# Editing a Minibinder against S-Adenosylmethionine Decarboxylase Proenzyme

The target is S-adenosylmethionine decarboxylase proenzyme from Pseudomonadota.

Target sequence: MNALARLGMVSESPSENQTTTVSVEPAKDYFVERDGIKYAGMHLLIDLWGASNLDSPELIDKTLCAGAIEAGATILHHHFHHFTPNGGVSGVVVLAESHISIHTWPERNFAALDVFMCGVCDPYKVIPFLREAFKPTHVQVNEQKRGLIA

Starting binder, 91 residues: SKHFNKKLSDKEQIKLIREFLDENEELFKFFEENYKQFKKDKKKNKKLTDSMFYKPFVEVFRKIYYEKHGYEVSPDIFEKVLKEELKKRKR

Folding the sequences together gives this model.
Amino acid sequence: MNALARLGMVSESPSENQTTTVSVEPAKDYFVERDGIKYAGMHLLIDLWGASNLDSPELIDKTLCAGAIEAGATILHHHFHHFTPNGGVSGVVVLAESHISIHTWPERNFAALDVFMCGVCDPYKVIPFLREAFKPTHVQVNEQKRGLIA
Amino acid sequence: SKHFNKKLSDKEQIKLIREFLDENEELFKFFEENYKQFKKDKKKNKKLTDSMFYKPFVEVFRKIYYEKHGYEVSPDIFEKVLKEELKKRKR
Repeated sequence: MNALARLGMVSESPSENQTTTVSVEPAKDYFVERDGIKYAGMHLLIDLWGASNLDSPELIDKTLCAGAIEAGATILHHHFHHFTPNGGVSGVVVLAESHISIHTWPERNFAALDVFMCGVCDPYKVIPFLREAFKPTHVQVNEQKRGLIA
Repeated sequence: SKHFNKKLSDKEQIKLIREFLDENEELFKFFEENYKQFKKDKKKNKKLTDSMFYKPFVEVFRKIYYEKHGYEVSPDIFEKVLKEELKKRKR
């Protein structure tokens, strides 16, 4: 019985959001307005299929931290653990009002991540780092906007 | 939401999560070790709050739980159990 969550996000064209002026000197504002919708953050659920290099906590830590920085986030804490016997890795990267988490199954060439980012950070910028480091054959992304203000 | 097993009560989910943590001692040790490091980091960085600690760990544990059991449990219930088990096992 496979009852998966349906994450239907029908986003209007990004062009509507292009007219929104972003403050050049923003305070710590966790809201972004796009397509007439204001929200506090975006949560990406990312599955990596056919991936490699999933058994190195050092590589995974470095990859996620670099991706978070490229996405515009500030790292406050990170911690990774290498499990026995199958060598999977769990880890968290705690960001200002945000996070990344991961667990890997090297024996299945599979990793599950969630990337939650607030404010003007762009969690999608993490994905090229995941592709480069882990060489997945397929990346599935499910997006959820959080703190939606109508 | 009923994306989780909709036939399970809160009480049933609590029991299942406790059993999961008991069966996965290394996962709980990872959580405990990170809690100790997080508290040290919090002393050095006032931006860190206790709530920042639990949410990403709940998501790690839920990923592993789902892979093993094929169904989801509530993140809020998982967080509650983690808080309770952390206090209980420190006695």

All structures and outcomes here are computed, with binding effects judged by a model's scoring of the interface and none measured in the laboratory.

## Step 1: V60H and I64H

Both edits fell on the binder's helix 3. Val60 only grazed the target, near Ser90, Gly91, Val92, Ser101 and Ile102, while Ile64 lay against the target's His103. Histidine replaced each of them.

The double variant came out far behind in the prediction, and the starting design remained the running best. The model found no reliable placement for it, so there are no new contacts to read. Exchanging two nonpolar side chains for more polar rings may have weakened this part of the helix, but the pair cannot be separated.

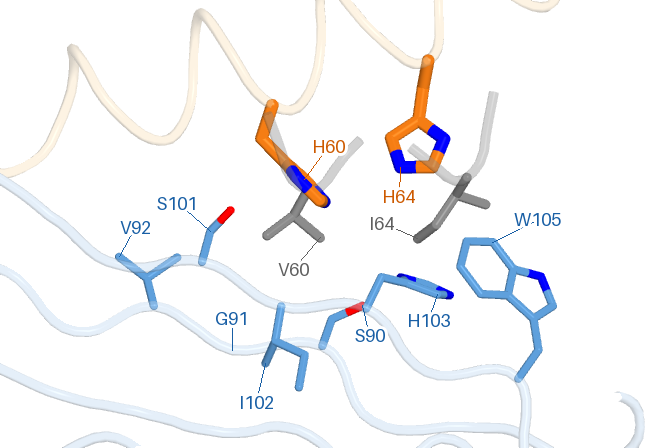
Close-up of V60H and I64H, with the old side chains in gray, the new ones in orange and the target's residues, including Val92, Ile102, His103 and Trp105, in blue. The close-ups each come from a single predicted structure, whose polar contacts are dashed; a bond that most other predictions lack is treated as absent in the text.

## Step 2: L48Y and E59H

Leu48, in the loop before helix 3, rested on the target's Leu76 and His77. Glu59, on helix 3, touched Asp114, a residue of the same negative charge. The edits put tyrosine at 48 and histidine at 59.

Predicted binding was far weaker, and the running best did not change. Again no dependable pose emerged. Histidine takes away the like charge facing Asp114, so that clash cannot account for the loss; the extra bulk of tyrosine may have contributed.

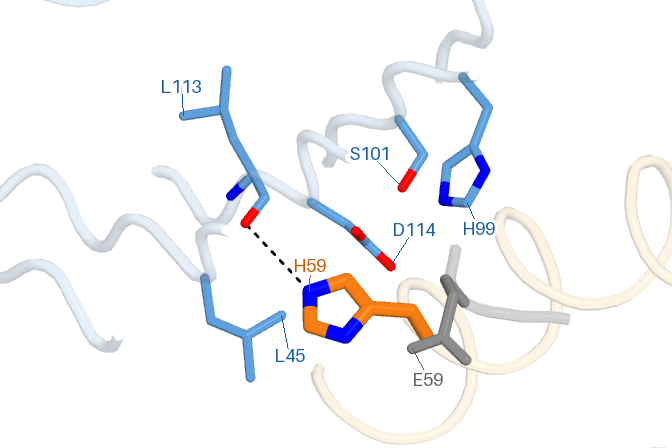
Close-up of E59H, with the target's His99, Ser101, Leu113 and Asp114 among the residues drawn.

## Step 3: E59A and E67L

Glu59 was edited again, this time to alanine. Further along helix 3, Glu67 touched the target's Trp105 and Arg108 and formed a salt bridge with Arg108; it became leucine.

This pair also finished far behind the running best, which stayed in place. The model gave no trustworthy arrangement of the complex. Both edits replaced a charged side chain with a nonpolar one beside charged target residues, which may have suited the site poorly, though neither edit can be blamed alone.

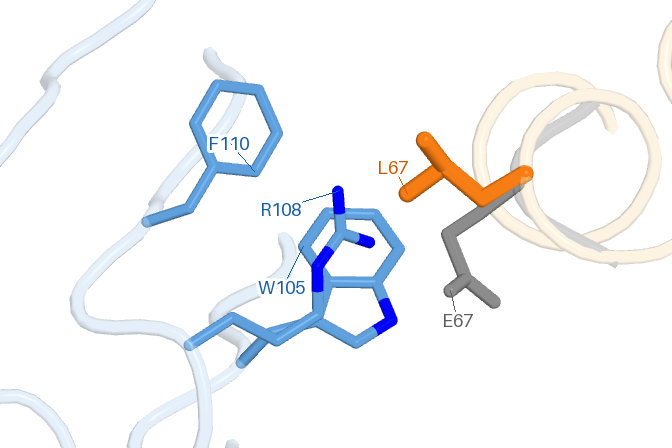
Close-up of E67L, the variant laid onto the earlier design's pose, with the target's Trp105, Arg108 and Phe110.

## Step 4: F38Q, D41Y, F57L and V60L

Two of these edits lay on helix 2, where Phe38 packed against the target's His77 and Asp41 hydrogen-bonded to it. The other two lay on helix 3, where Phe57 met Val92 and Val60 made its grazing contacts.

The four edits together left predicted binding far weaker, so none was carried forward. No confident complex was produced. Losing both an aromatic contact and a hydrogen bond at His77 may have mattered, but four simultaneous edits leave the cause open.

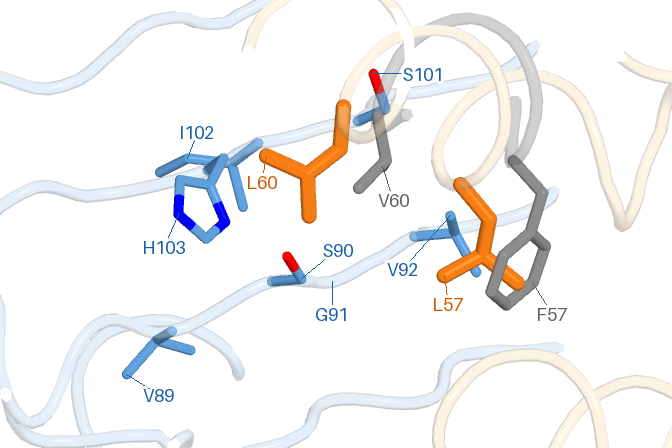
Close-up of V60L and F57L, the variant laid onto the earlier design's pose, with the target's Val92, Ser101, Ile102 and His103 among the residues drawn.

## Step 5: L48Y

Here the tyrosine from step 2 was tried by itself, in place of the leucine that touched the target's Leu76 and His77.

It came out plainly behind, and Leu48 was kept. Tyr48 now sat against Val94, while the binder's Met52 lost its own contact with that residue. The larger tyrosine probably crowded Met52 out. This edit alone was enough to weaken the prediction, though E59H may have added to the larger loss in step 2.

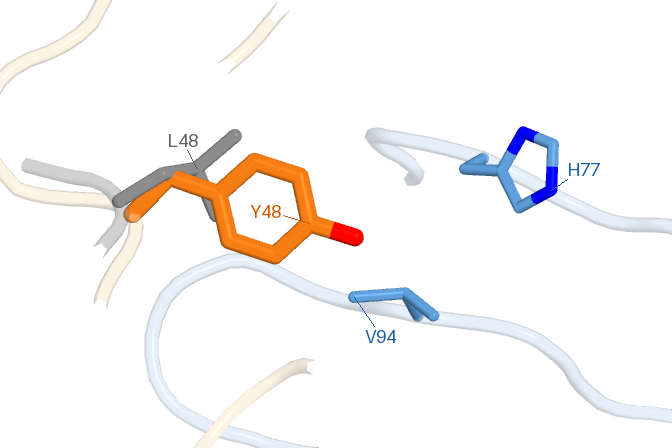
Close-up of L48Y, the old binder laid onto the new pose, with the target's His77 and Val94.

## Step 6: Q37S

Gln37, on helix 2, lay against the target's His77. The edit shortened it to serine.

Predicted binding was plainly stronger, and Q37S became part of the running best. Ser37 touched His79 instead of His77. Elsewhere, the binder's Glu33 gained a hydrogen bond to His81, and Lys63 gained contact with Ile102. The smaller side chain may have let helix 2 settle better against the target.

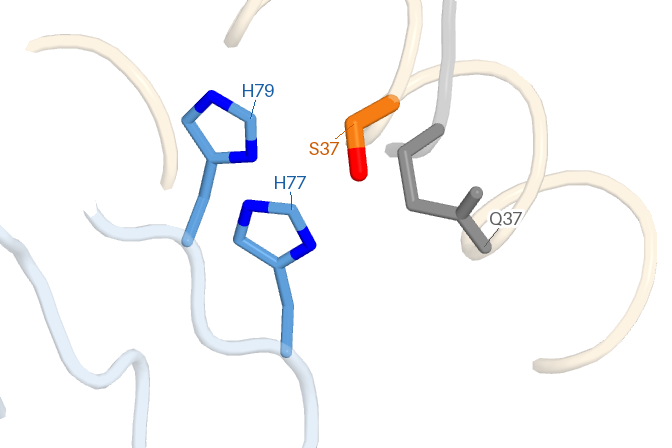
Close-up of Q37S, with the target's His77 and His79.

## Step 7: F4Y, S37D, K63I and E72L

Phe4, in a loop, had no steady contact. The new Ser37 touched the target's His79. Lys63, on helix 3, hydrogen-bonded to Ser101, formed a salt bridge with Asp114 and touched Ile102, Ala112, Leu113 and Asp114. Glu72, in a loop, touched Gly8.

The set fell far behind, and the running best was unchanged. The whole binder shifted on the target: Tyr4 met Glu12, Asp37 both touched and hydrogen-bonded to His79, Ile63 reached Trp105, and Leu72 only brushed Met9. With the pose itself altered, these contacts do not show which edit was responsible.

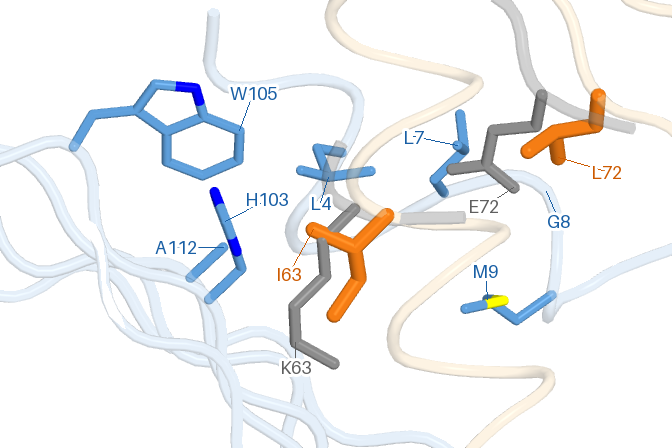
Close-up of K63I and E72L, with the target's Gly8, Met9, His103, Trp105 and Ala112 among the residues drawn.

## Step 8: K6P and E59S

Lys6, in a loop, had no steady contact with the target, and became proline. Glu59, still beside the like-charged Asp114, became serine.

The pair came out plainly behind and was not kept. Pro6 remained without steady contact, while Ser59 hydrogen-bonded to Ser101 and Asp114. Lys63 lost its contact with Ile102. On paper position 59 improved, so the contacts do not explain the result; proline's stiff backbone may have disturbed the loop.

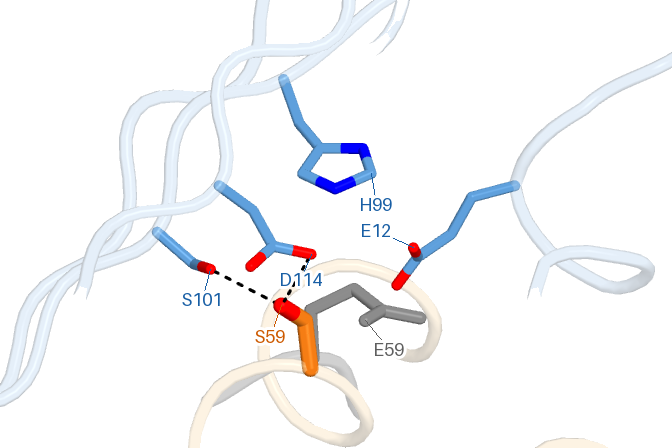
Close-up of E59S, with the target's Glu12, His99, Ser101 and Asp114.

## Step 9: N34S and P56A

Asn34, on helix 2, hydrogen-bonded to the target's His77 and touched His79. Pro56, on helix 3, touched Val92 and His99. Serine and alanine took their places.

Predicted binding was plainly stronger, and both edits joined the running best. Ser34 hydrogen-bonded to His79, and Ala56 kept both of its neighbors. Glu67 gained contact with Arg108, while Glu33 lost its hydrogen bond to His81. Alanine generally suits a helix better than proline, which may have helped, but the two edits were not tested apart.

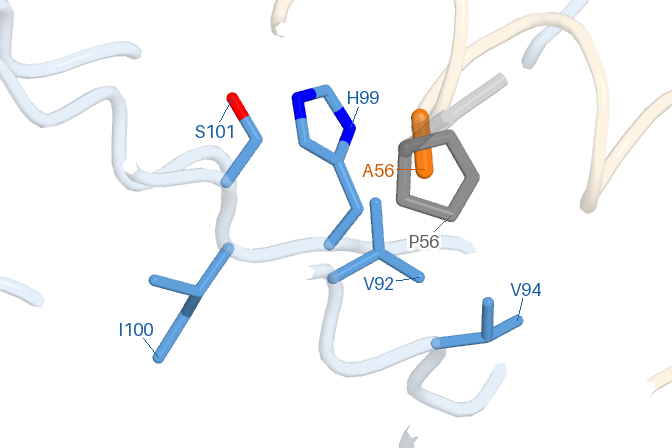
Close-up of P56A, with the target's Val92, Val94, His99, Ile100 and Ser101.

## Step 10: N5Q, M52L, F57M and K63I

Asn5, in a loop, had no steady contact. On helix 3, Met52 only skimmed the target's Val94 and Glu97, and Phe57 did the same with Val92. Lys63 hydrogen-bonded to Ser101, touched Ala112 and Leu113 and held its salt bridge with Asp114.

The set came out plainly ahead, and all four edits were carried forward. Gln5 still had no steady contact, but Leu52 now rested on Glu97, Met57 on Val92, and Ile63 on Trp105, Ala112 and Leu113. Leu48 also gained Val94. Nonpolar contact at position 63 may have repaid the lost salt bridge, although credit belongs to the set.

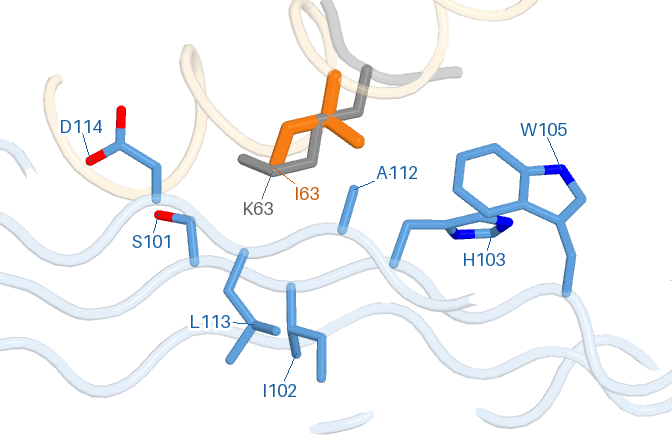
Close-up of K63I, with the target's Trp105, Ala112, Leu113 and Asp114 among the residues drawn.

## Step 11: E26W and E33S

Both edits were on helix 2. Glu26 touched the target's Phe83 and hydrogen-bonded to Thr84, including its backbone. Glu33 hydrogen-bonded to His81.

The prediction was essentially level, and the running best was retained. Trp26 touched Phe83 and His103, while Ser33 hydrogen-bonded to His79 and His81. Phe38, however, lost His77. Tryptophan's aromatic contacts may have offset the lost hydrogen bonds to Thr84, though one edit could be masking the other.

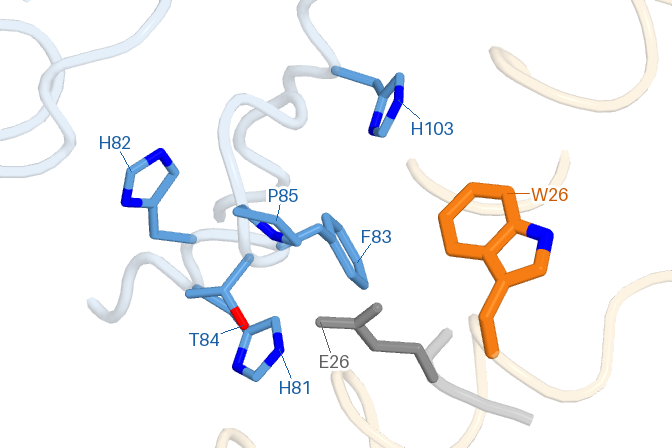
Close-up of E26W, with the target's His81, Phe83, Thr84 and His103 among the residues drawn.

## Step 12: N45L

Asn45, in the loop after helix 2, barely met the target's Leu76. It became leucine.

This single edit left the design far behind, and Asn45 stayed. The binder moved to a different pose, with Leu45 against Asp29 and Phe31, and Glu67 lost its contact and salt bridge with Arg108. A nonpolar side chain here may have favored that other placement.

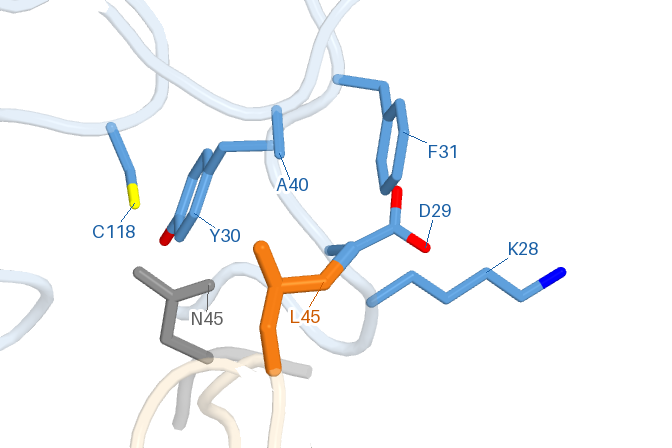
Close-up of N45L, the old binder laid onto the new pose, with the target's Asp29 and Phe31 among the residues drawn.

## Step 13: I63L

Ile63, brought in at step 10, touched the target's Trp105, Ala112 and Leu113. Leucine was tried in its place.

Predicted binding was about equal, and isoleucine was kept. Leu63 held Ala112 and Leu113 but exchanged Trp105 for Ile102. The two side chains are alike in size and both nonpolar, which probably explains the tie.

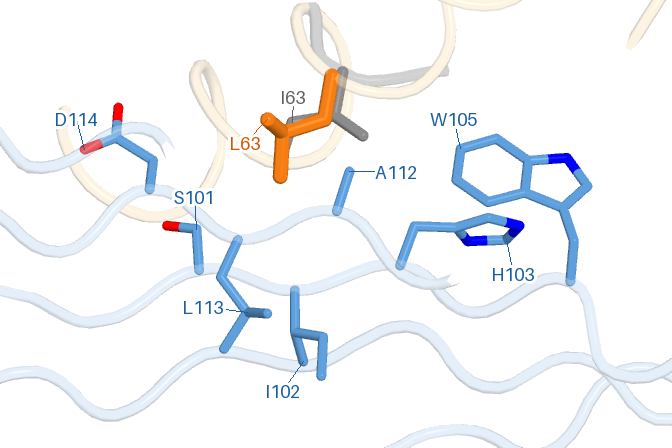
Close-up of I63L, with the target's Ile102, Trp105, Ala112 and Leu113 among the residues drawn.

## Step 14: S34D

Ser34, from step 9, sat against the target's His79. The edit made it aspartate.

The variant came out far behind, leaving Ser34 in place, and the model could not settle on a pose. Aspartate is larger than serine and carries a negative charge; either property may have been unwelcome here.

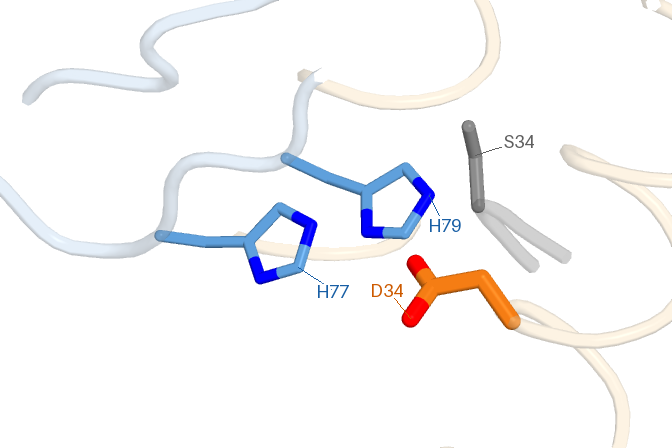
Close-up of S34D, the variant laid onto the earlier design's pose, with the target's His77 and His79.

## Step 15: E67R

Glu67 touched the target's Trp105 and Arg108 and formed a salt bridge with Arg108. Arginine reversed its charge.

The outcome was a near tie, so the running best stood. Arg67 gave up Arg108 and touched Trp105 and Phe110. Contact with these two aromatic residues may have made up for the missing salt bridge.

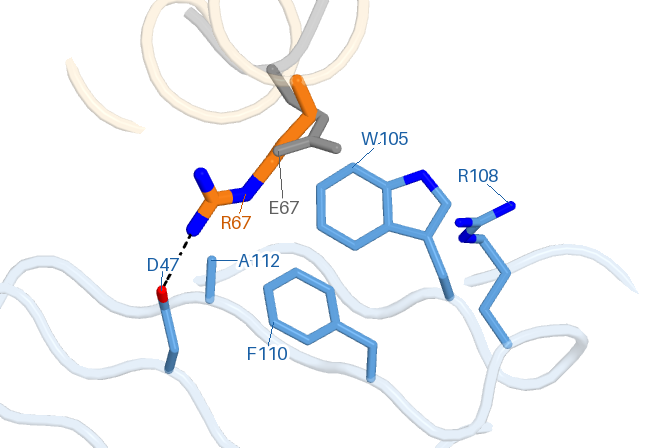
Close-up of E67R, with the target's Trp105, Arg108 and Phe110 among the residues drawn.

## Step 16: E26K

Glu26, with its Phe83 contact and its hydrogen bonds to the target's Thr84, became lysine.

Predicted binding was plainly weaker, and Glu26 stayed. Lys26 still touched Phe83 but lost the hydrogen bonds to Thr84. Phe38 also lost His77, and Glu67 lost its packing against Arg108. The missing hydrogen bonds, without the aromatic contacts Trp26 had offered, are a likely reason.

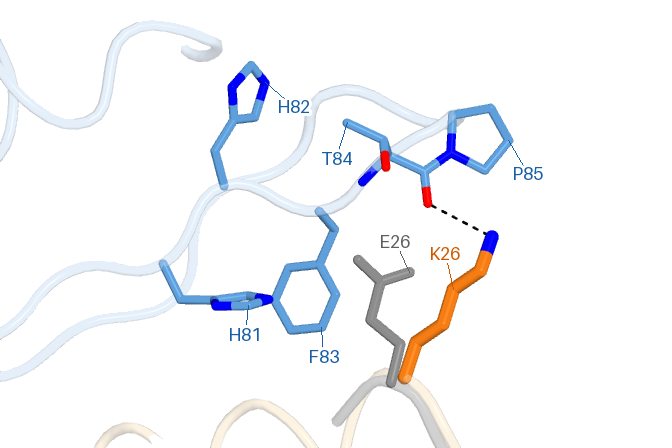
Close-up of E26K, with the target's His81, Phe83 and Thr84 among the residues drawn.

## The overall best design

The best design overall was the one reached at step 10, predicted to bind far more strongly than the start. It carries N5Q, N34S, Q37S, M52L, P56A, F57M and K63I.

Best design: SKHFQKKLSDKEQIKLIREFLDENEELFKFFEESYKSFKKDKKKNKKLTDSLFYKAMVEVFRIIYYEKHGYEVSPDIFEKVLKEELKKRKR

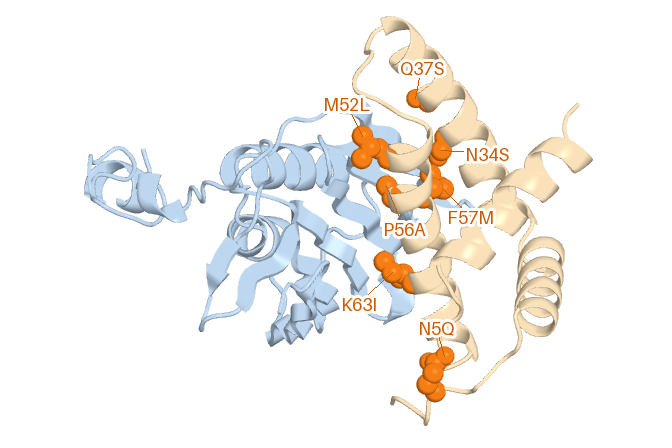
The whole complex, with the target in pale blue, the binder in pale orange and the side chains that differ from the start as orange spheres.

## What this target wants from a binder

The predictions favor a helix 2 that lies closely along the target's histidines. Serine did well at positions 34 and 37, and aspartate at 34 was strongly disfavored. Position 26 favors glutamate, which hydrogen-bonds to Thr84, or perhaps tryptophan, but not lysine. Leu27 and Phe30 supply nonpolar contacts nearby, though neither was tested.

In the loop that follows, leucine is favored over tyrosine at position 48, and a nonpolar leucine at position 45 is best avoided.

On helix 3, position 63 favors a nonpolar side chain, isoleucine or leucine, facing Trp105, Ala112 and Leu113. Alanine at 56, leucine at 52 and methionine at 57 belong to winning sets, so their separate worth is unknown. Glu59 is worth keeping despite its like-charged neighbor Asp114, since every set that replaced it lost, though it was never tested alone. Position 67 accepts glutamate or arginine, so the salt bridge with Arg108 does not appear essential. Val60 and Ile64 are also safer left alone, with the same doubt, because they changed only in losing groups.